# Fitting a nanobody to a SpoVT-AbrB domain protein

A protein surface that mixes oily side chains, charged groups and exposed backbone poses an awkward chemical problem. Covering the oily parts is usually rewarding, but any polar group buried along the way loses its water and needs a new partner. The site considered here, on a SpoVT-AbrB domain-containing protein from Bacillales, presented that mixture across helices, strands and loops.

Target sequence: MQSVYKCKNFTKTGKVLLPSPWRKKFDLLPGRLADLEFEDEDKKILIRKADPKSTENKRLVSDNGSIHIPMELRNLLDLKDQEEYCLFIDEQAKQFILQIMPGKTG

Starting nanobody (VHH) sequence: EVQLVESGGGVVQPGGSLRLSCAASGFTFSLFPLYWYRQAAGIERELIASIDTDGYTEYVDSVKGRFTISRDNSENTMYLQMNSLRAEDTGLYYCTANDPLRYRLGLPPKMYWGQGTLVTVSS

Predicted complex (target, then binder):
Amino acid sequence: MQSVYKCKNFTKTGKVLLPSPWRKKFDLLPGRLADLEFEDEDKKILIRKADPKSTENKRLVSDNGSIHIPMELRNLLDLKDQEEYCLFIDEQAKQFILQIMPGKTG
Amino acid sequence: EVQLVESGGGVVQPGGSLRLSCAASGFTFSLFPLYWYRQAAGIERELIASIDTDGYTEYVDSVKGRFTISRDNSENTMYLQMNSLRAEDTGLYYCTANDPLRYRLGLPPKMYWGQGTLVTVSS
Repeated sequence: MQSVYKCKNFTKTGKVLLPSPWRKKFDLLPGRLADLEFEDEDKKILIRKADPKSTENKRLVSDNGSIHIPMELRNLLDLKDQEEYCLFIDEQAKQFILQIMPGKTG
Repeated sequence: EVQLVESGGGVVQPGGSLRLSCAASGFTFSLFPLYWYRQAAGIERELIASIDTDGYTEYVDSVKGRFTISRDNSENTMYLQMNSLRAEDTGLYYCTANDPLRYRLGLPPKMYWGQGTLVTVSS
């Protein structure tokens, strides 16, 4: 089951805070690697514990629990100035989902 | 025909320094995030440092403060400056490039790998 945690504009730094309760449940503690997978169909980024054998982009979870979304992935989202992203919690898949809200008009 | 060629590996004493280079060709260098991986005998390859297209860098804890990744887009070259080397840094060092444009073609990402350069830190 997916639930919306928070929606906001991207910051200049491209950092996204992973909320503490689920970050711990998904084994995304500071210093751990996460896989960032782009899904083109819905223009979303899946954030989960890294699989060392995968080819997905790997980013470190910072000391404060944030993760940097690389410029190349942010470009794939094709964000317009007025659009927001939303962070979703997918407890069954043990992942966060970063997605532009469907149907939003500028 | 992506090519990545590492150089600069060698034998060094503990506490010493080495600078690795990765010369790249066959792609638009400035558009690709780049990584250094290393592999010690009997262990899987591990990511040690990354640098994205706008220069943002990350390091795993075991090398943070001792290693510096950098890129020179005008020379199509990535570097790894390794200081305060330890015996556990011994291994085969690979440069890699991740092709982010494959997502626009509906394809999974692909990492391109060099052949590796050997670093030996002898005690």

Residues are numbered sequentially along each chain, without an antibody numbering scheme. All structures and binding effects described here were computed, and none was measured. Each trial altered the working design, the best variant up to that point, and was compared with it.

## Trial 1: E58L

E58L, in CDR2, was predicted to be harmful. The binder's Glu58 had formed a salt bridge with target Arg59, and it had rested against target Leu60 while hydrogen bonding to its backbone. With leucine, the complex could not be modelled reliably. Leucine can make neither polar interaction, which probably explains the loss.

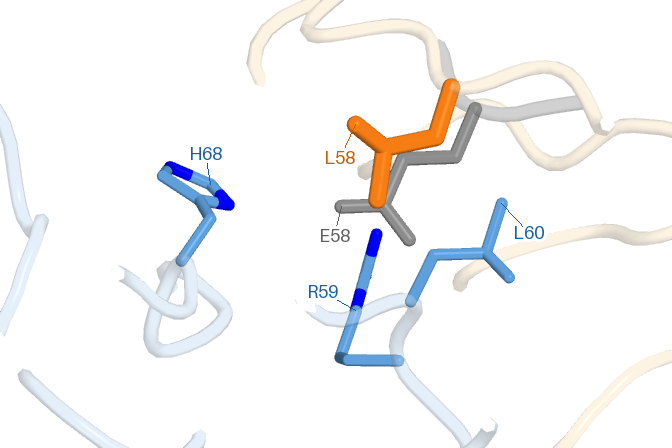
E58L beside target Arg59, Leu60 and His68, with the old side chain in gray, the new one in orange and target residues in blue. Here and below, any dashes link polar atoms that lie close in one sampled model; only those that persist from model to model count as bonds in the text.

## Trial 2: K110E

The calculation favored K110E, in CDR3, and it entered the working design. Neither lysine nor glutamate kept a consistent contact with the target, so the contacts do not explain the gain. Reversing the charge may have affected the loop's shape or longer-range electrostatics.

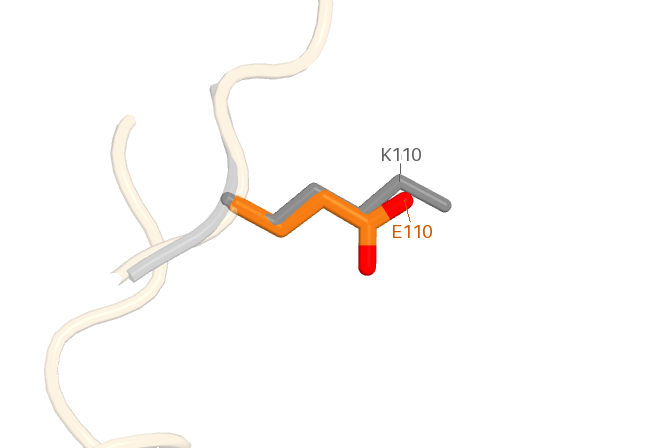
K110E, with no target residue near enough to be drawn.

## Trial 3: M111F

M111F, also in CDR3, had a negative predicted effect. Methionine lay against target Thr55, and so did phenylalanine. The contacts offer no clear cause, although the stiffer, bulkier side chain found no additional partner in this setting.

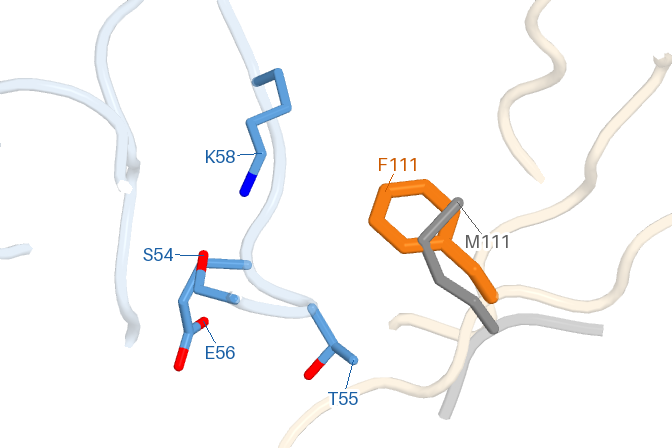
M111F with target Ser54, Thr55, Glu56 and Lys58.

## Trial 4: P109E

The CDR3 change P109E was strongly disfavored by the calculation. The binder's Pro109 had sat against target Thr55 and Glu56, with its backbone hydrogen bonded to Thr55. No dependable binding arrangement emerged for the variant. A likely reason is repulsion between the new carboxylate and target Glu56.

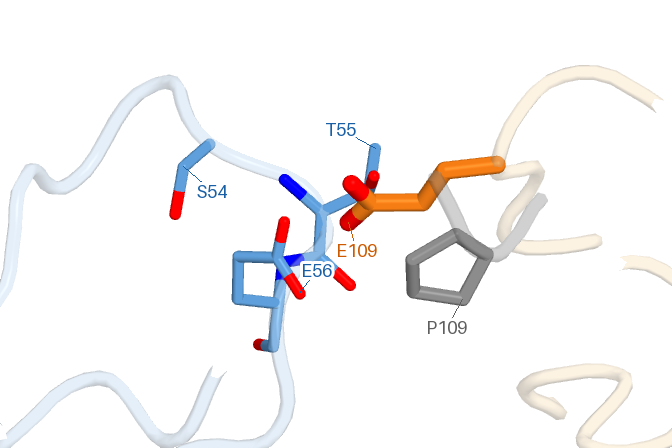
P109E laid onto the earlier design's pose, near target Ser54, Thr55 and Glu56.

## Trial 5: Y56R

Y56R, in CDR2, was predicted to be very harmful. The binder's Tyr56 had leaned on His68 in a target strand, and with arginine the nanobody's placement became uncertain. A broad aromatic ring may suit that histidine better than a flexible, positively charged chain does.

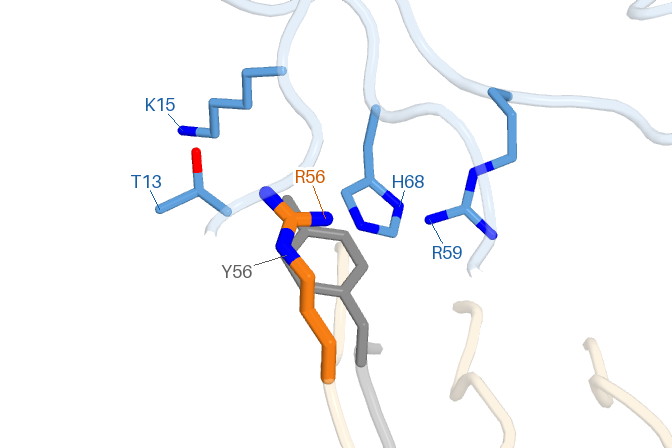
Y56R with target Thr13, Lys15, Arg59 and His68.

## Trial 6: Y103M

The predicted effect of Y103M, in CDR3, was negative. The binder's Tyr103 had nestled among target Phe38, Leu73 and Leu76 while hydrogen bonding to target Glu56. Methionine still reached the leucines but lost Phe38 and the hydrogen bond.

Salt bridges appeared elsewhere, from binder Asp52 to target Arg59 and from binder Asp54 to target Arg74. They apparently did not make up for a side chain that did only part of tyrosine's job.

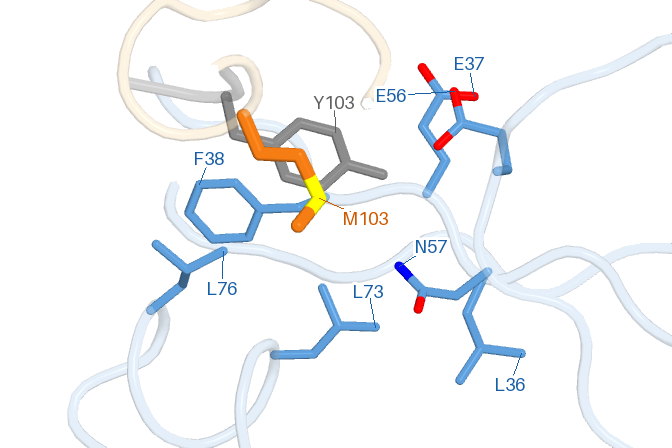
Y103M among target Phe38, Glu56, Leu73 and Leu76.

## Trial 7: Y56S

The calculation strongly disfavored Y56S. Serine removed the CDR2 ring that had touched target His68, and no trustworthy complex was obtained. Since both a long charged residue and a small neutral one had fared badly, the simplest inference is that the tyrosine's ring mattered.

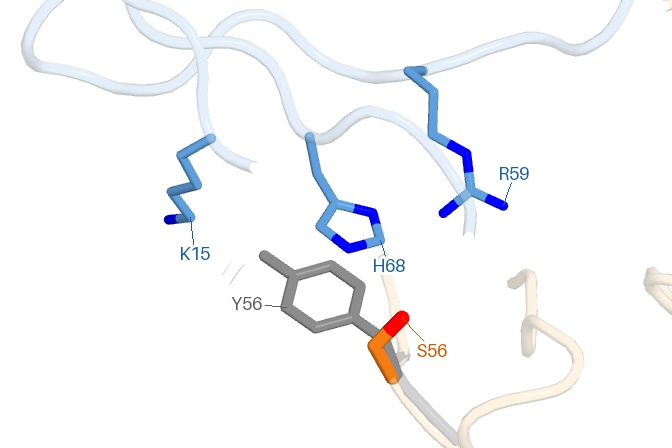
Y56S laid onto the earlier design's pose, near target Lys15, Arg59 and His68.

## Trial 8: N98L/P109T

Together, the CDR3 changes N98L/P109T had a large negative predicted effect. The binder's Asn98 had hydrogen bonded to the backbone of target Thr55, while its Pro109 lay along Thr55 and Glu56 of the same target loop. The variant could not be placed with confidence. Leucine lacks asparagine's hydrogen-bonding amide, and threonine alters backbone preferences, but this trial cannot apportion the blame.

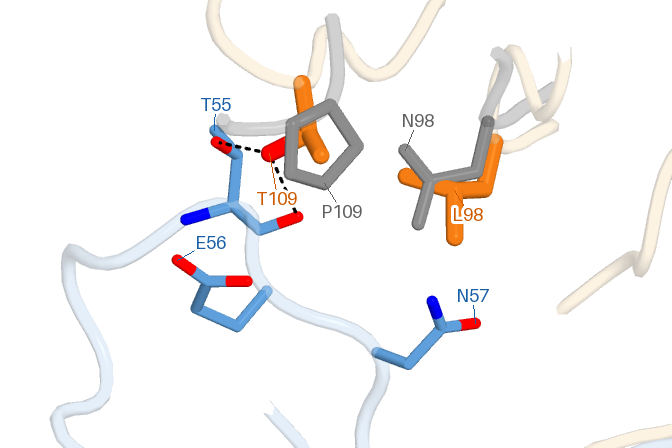
N98L/P109T with target Thr55, Glu56 and Asn57.

## Trial 9: Y59K/Y103F

Y59K/Y103F was predicted to be very harmful, and it left the binding geometry unresolved. The binder's Tyr59, in CDR2, had only grazed target Leu60. At binder position 103, phenylalanine kept the ring but dropped the hydroxyl that had bonded to target Glu56. That loss is a plausible cause, though the new lysine could also have been responsible.

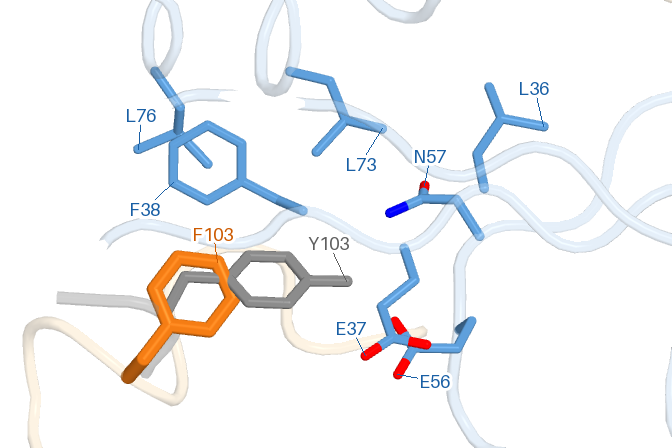
Y103F with target Phe38, Glu56, Leu73 and Leu76.

## Trial 10: Y103V

Y103V was heavily disfavored by the calculation, which produced no reliable complex. Valine is hydrophobic, but it is short and branches close to the backbone. It probably could not span target Phe38, Leu73 and Leu76 as tyrosine had, and it had no polar group to offer target Glu56.

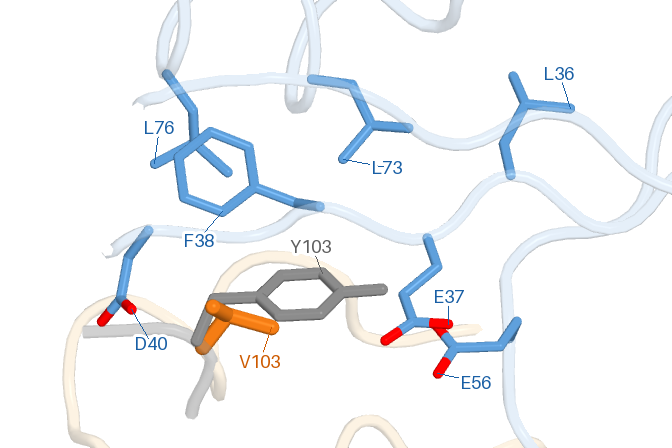
Y103V with target Phe38, Asp40, Glu56, Leu73 and Leu76.

## Trial 11: Y35F

Y35F, in CDR1, was predicted to be helpful and joined K110E in the working design. The binder's Tyr35 had hydrogen bonded to target Asn57, whereas phenylalanine only brushed that residue.

Giving up a hydrogen bond can pay, because a hydroxyl must shed water to enter an interface. This bond may not have repaid that cost, although the contacts alone do not establish the reason.

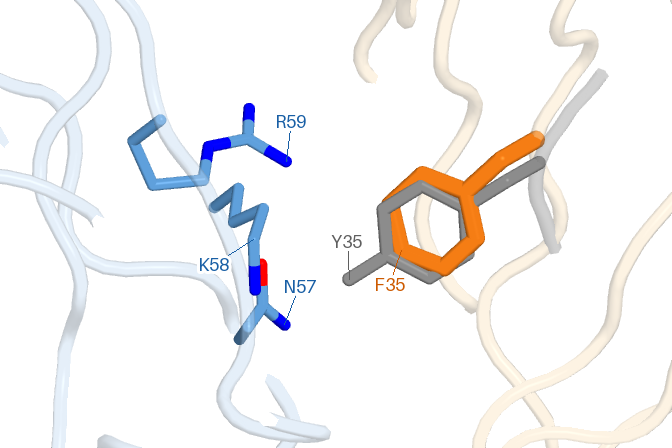
Y35F beside target Asn57, Lys58 and Arg59.

## Trial 12: M111F

Tried with Phe35 now in the binder, M111F had a strongly negative predicted effect. Met111 had still been resting on target Thr55, and its replacement left no credible docked arrangement. The rigid ring may have been hard to accommodate with CDR3 as it then stood.

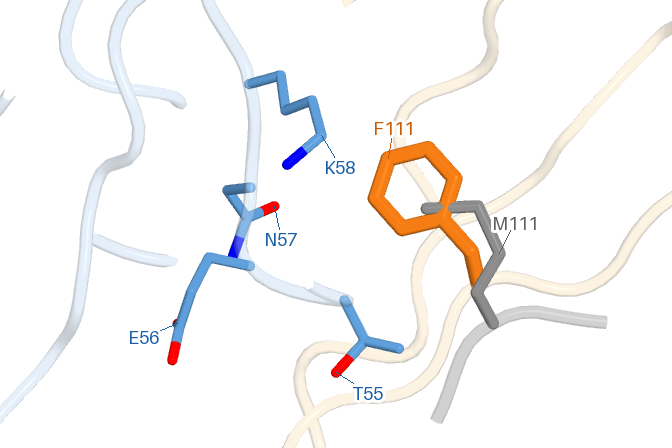
M111F with target Thr55, Glu56, Asn57 and Lys58.

## Trial 13: Y103R

The calculation disfavored Y103R. Arginine preserved contact with target Phe38, Leu73 and Leu76 and formed salt bridges with target Glu56 and Glu72. Elsewhere, binder Asp54 paired with target Arg74 and binder Tyr56 met target Lys15, while binder Pro33 lost touch with target Glu72.

These plentiful contacts do not account for the outcome. Possibly the cost of burying a charge among hydrophobic residues exceeded what the salt bridges returned.

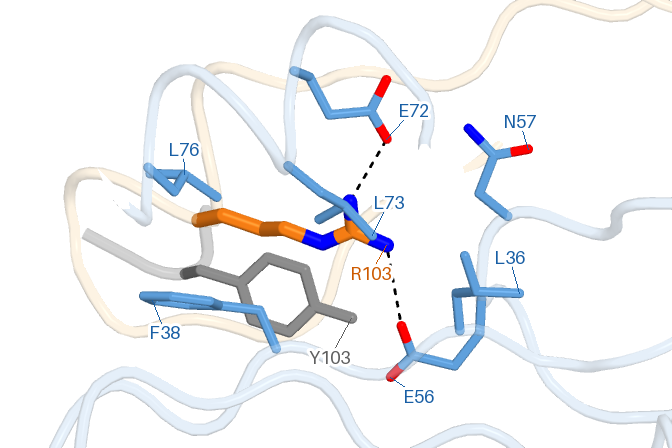
Y103R among target Phe38, Glu56, Glu72, Leu73 and Leu76.

## Trial 14: Y103W

Y103W was predicted to be very harmful. Tryptophan covered target Phe38, Leu73 and Leu76 and also reached target Asn57, but the hydrogen bond to target Glu56 disappeared. Binder Pro109 no longer pressed against target Thr55, although binder Asp52 gained a salt bridge with target Arg59. The larger ring may have nudged CDR3 out of its preferred position.

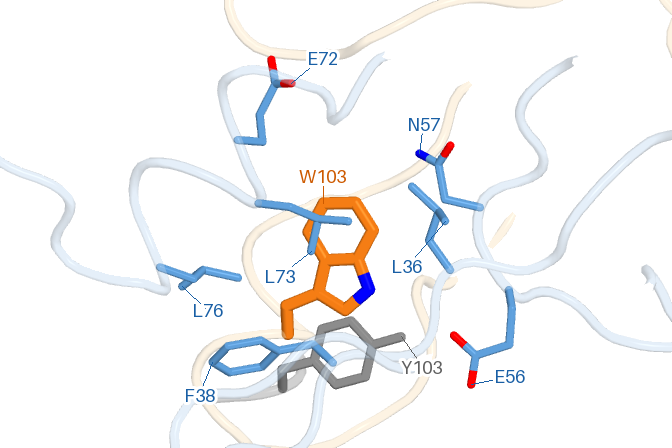
Y103W among target Phe38, Glu56, Asn57, Leu73 and Leu76.

## Trial 15: P109E

On the working design containing Phe35, P109E again had a large negative predicted effect. Proline had held on to target Thr55 and Glu56, whereas the glutamate variant had no well-defined placement. The repeat supports the idea that an acid is unwelcome beside target Glu56.

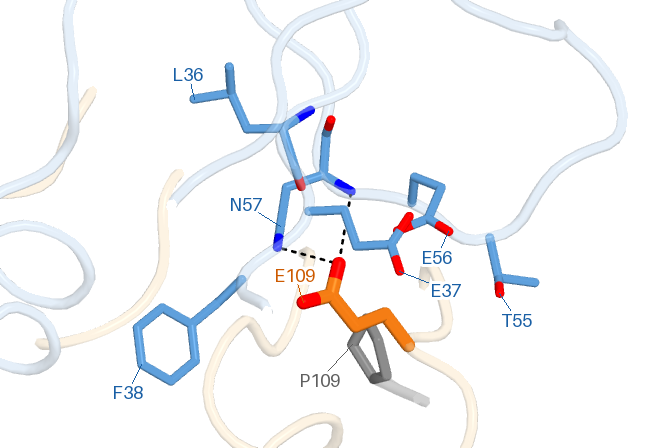
P109E with target Glu37, Phe38, Thr55, Glu56 and Asn57.

## Trial 16: Y103L

Y103L was strongly disfavored by the calculation. Of tyrosine's partners on the target, leucine retained only Leu76. Binder Asp54 also lost contact with target Met71. A close approach of like charges, binder Asp52 and target Glu72, went away, but that relief seemingly counted for less than the poorly filled hydrophobic patch and the missing hydrogen bond.

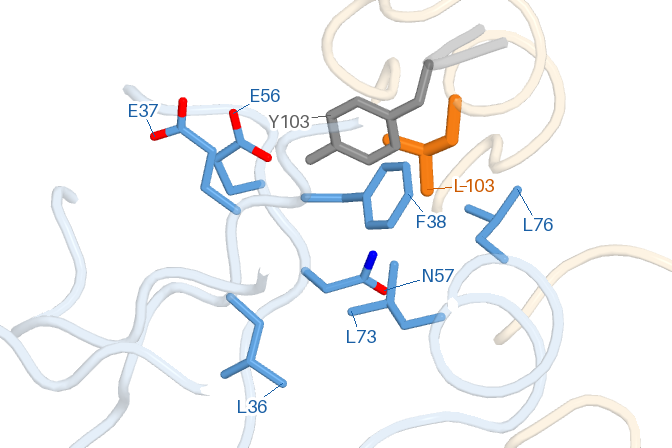
Y103L with target Phe38, Glu56, Leu73 and Leu76.

## Trial 17: Y103M

Repeated with Phe35 in the binder, Y103M was predicted to be very harmful. Methionine once more touched target Leu73 and Leu76 while giving up target Phe38 and Glu56. Binder Asp52 gained a salt bridge with target Arg59, and binder Tyr56 reached target Lys15. As before, gains elsewhere did not appear to replace tyrosine's ring and hydroxyl.

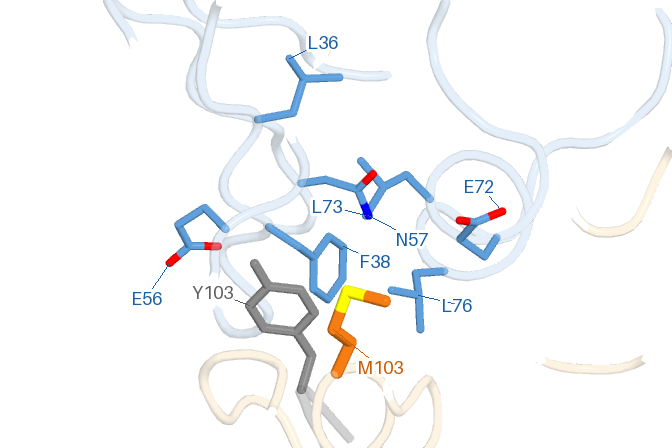
Y103M with target Phe38, Glu56, Glu72, Leu73 and Leu76.

## Trial 18: P109R/M111F

P109R/M111F had a positive predicted effect, and both changes entered the working design. The binder's Arg109 kept the backbone hydrogen bond to target Thr55 and the contact with target Glu56. It no longer lay against Thr55, but it added a salt bridge to Glu72 on a target helix. Binder Phe111 touched target Lys58 as well as Thr55.

The surrounding interface shifted too. Binder Phe35 met target Lys58, binder Ser50 hydrogen bonded to target Arg59, and binder Asp52 settled against target Pro70, no longer close to the like charge of Glu72. Binder Pro100 lost its contact with target Glu72.

M111F alone had been strongly disfavored on this same background, so its value appears to depend on its neighbor. Arginine plausibly suited the acidic surroundings and reseated the loop so that the ring fitted. P109R was never tried alone, so the gain belongs to the pair.

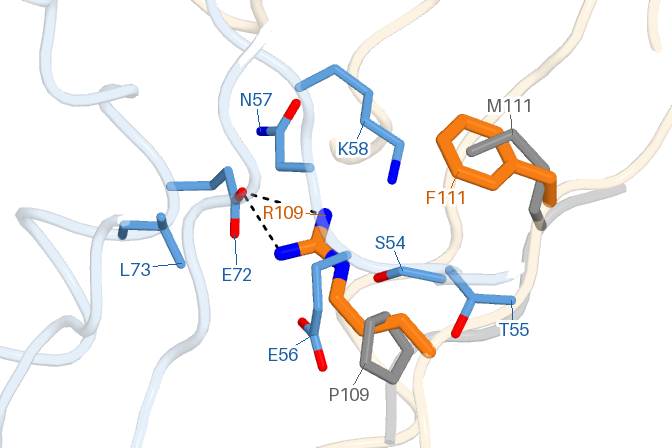
P109R/M111F with target Thr55, Glu56, Lys58 and Glu72.

## Trial 19: F111K

The calculation strongly disfavored F111K. Lysine stayed against target Thr55 but lost target Lys58, perhaps through repulsion between the positive charges. Also lost were the contacts of binder Phe35, Ser50 and Val60 with target Lys58, Arg59 and Leu60, respectively. A new salt bridge from binder Asp54 to target Arg74 apparently could not offset this retreat from the target strand.

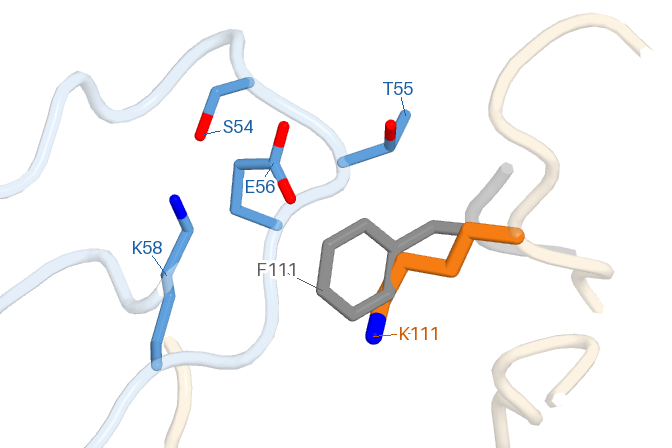
F111K with target Ser54, Thr55, Glu56 and Lys58.

## The final design: Y35F/P109R/K110E/M111F

The best design overall was the one from trial 18, carrying Y35F/P109R/K110E/M111F. The calculation strongly favored it over the starting nanobody, and its interface was predicted with confidence.

Final sequence: EVQLVESGGGVVQPGGSLRLSCAASGFTFSLFPLFWYRQAAGIERELIASIDTDGYTEYVDSVKGRFTISRDNSENTMYLQMNSLRAEDTGLYYCTANDPLRYRLGLPREFYWGQGTLVTVSS

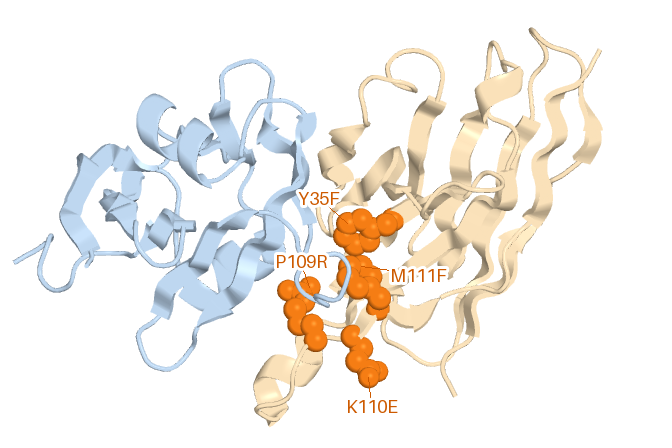
The whole final complex, with the target in pale blue, the binder in pale orange and the side chains that differ from the start as orange spheres.

## What this target wants from a binder

In CDR3, the predictions favored tyrosine at position 103. In the final model it lay against target Phe38 and Leu76 and hydrogen bonded to target Glu56 and the Phe38 backbone. A ring of moderate size with a polar tip seems to suit this spot, since aliphatic, charged and larger aromatic replacements were all disfavored. Phenylalanine was tested only alongside another change.

Along the target loop from Thr55 to Asn57, the favored design kept binder Asn98 for hydrogen bonding to the backbone. It combined binder Arg109, reaching target Glu72, with binder Phe111, covering target Thr55 and Lys58. The predictions supported that phenylalanine only together with the arginine.

In CDR2, they favored the aromatic Tyr56 against target His68 and the acidic Glu58 against target Arg59 and the Leu60 backbone. They also preferred phenylalanine to tyrosine at binder position 35, and glutamate to lysine at 110, the latter without any evident partner on the target.

The changes to avoid, according to the predictions, were an acid at binder position 109, a lysine at 111, loss of the ring at 56 or the carboxylate at 58, and any of the tested replacements for Tyr103, even those that brought extra salt bridges.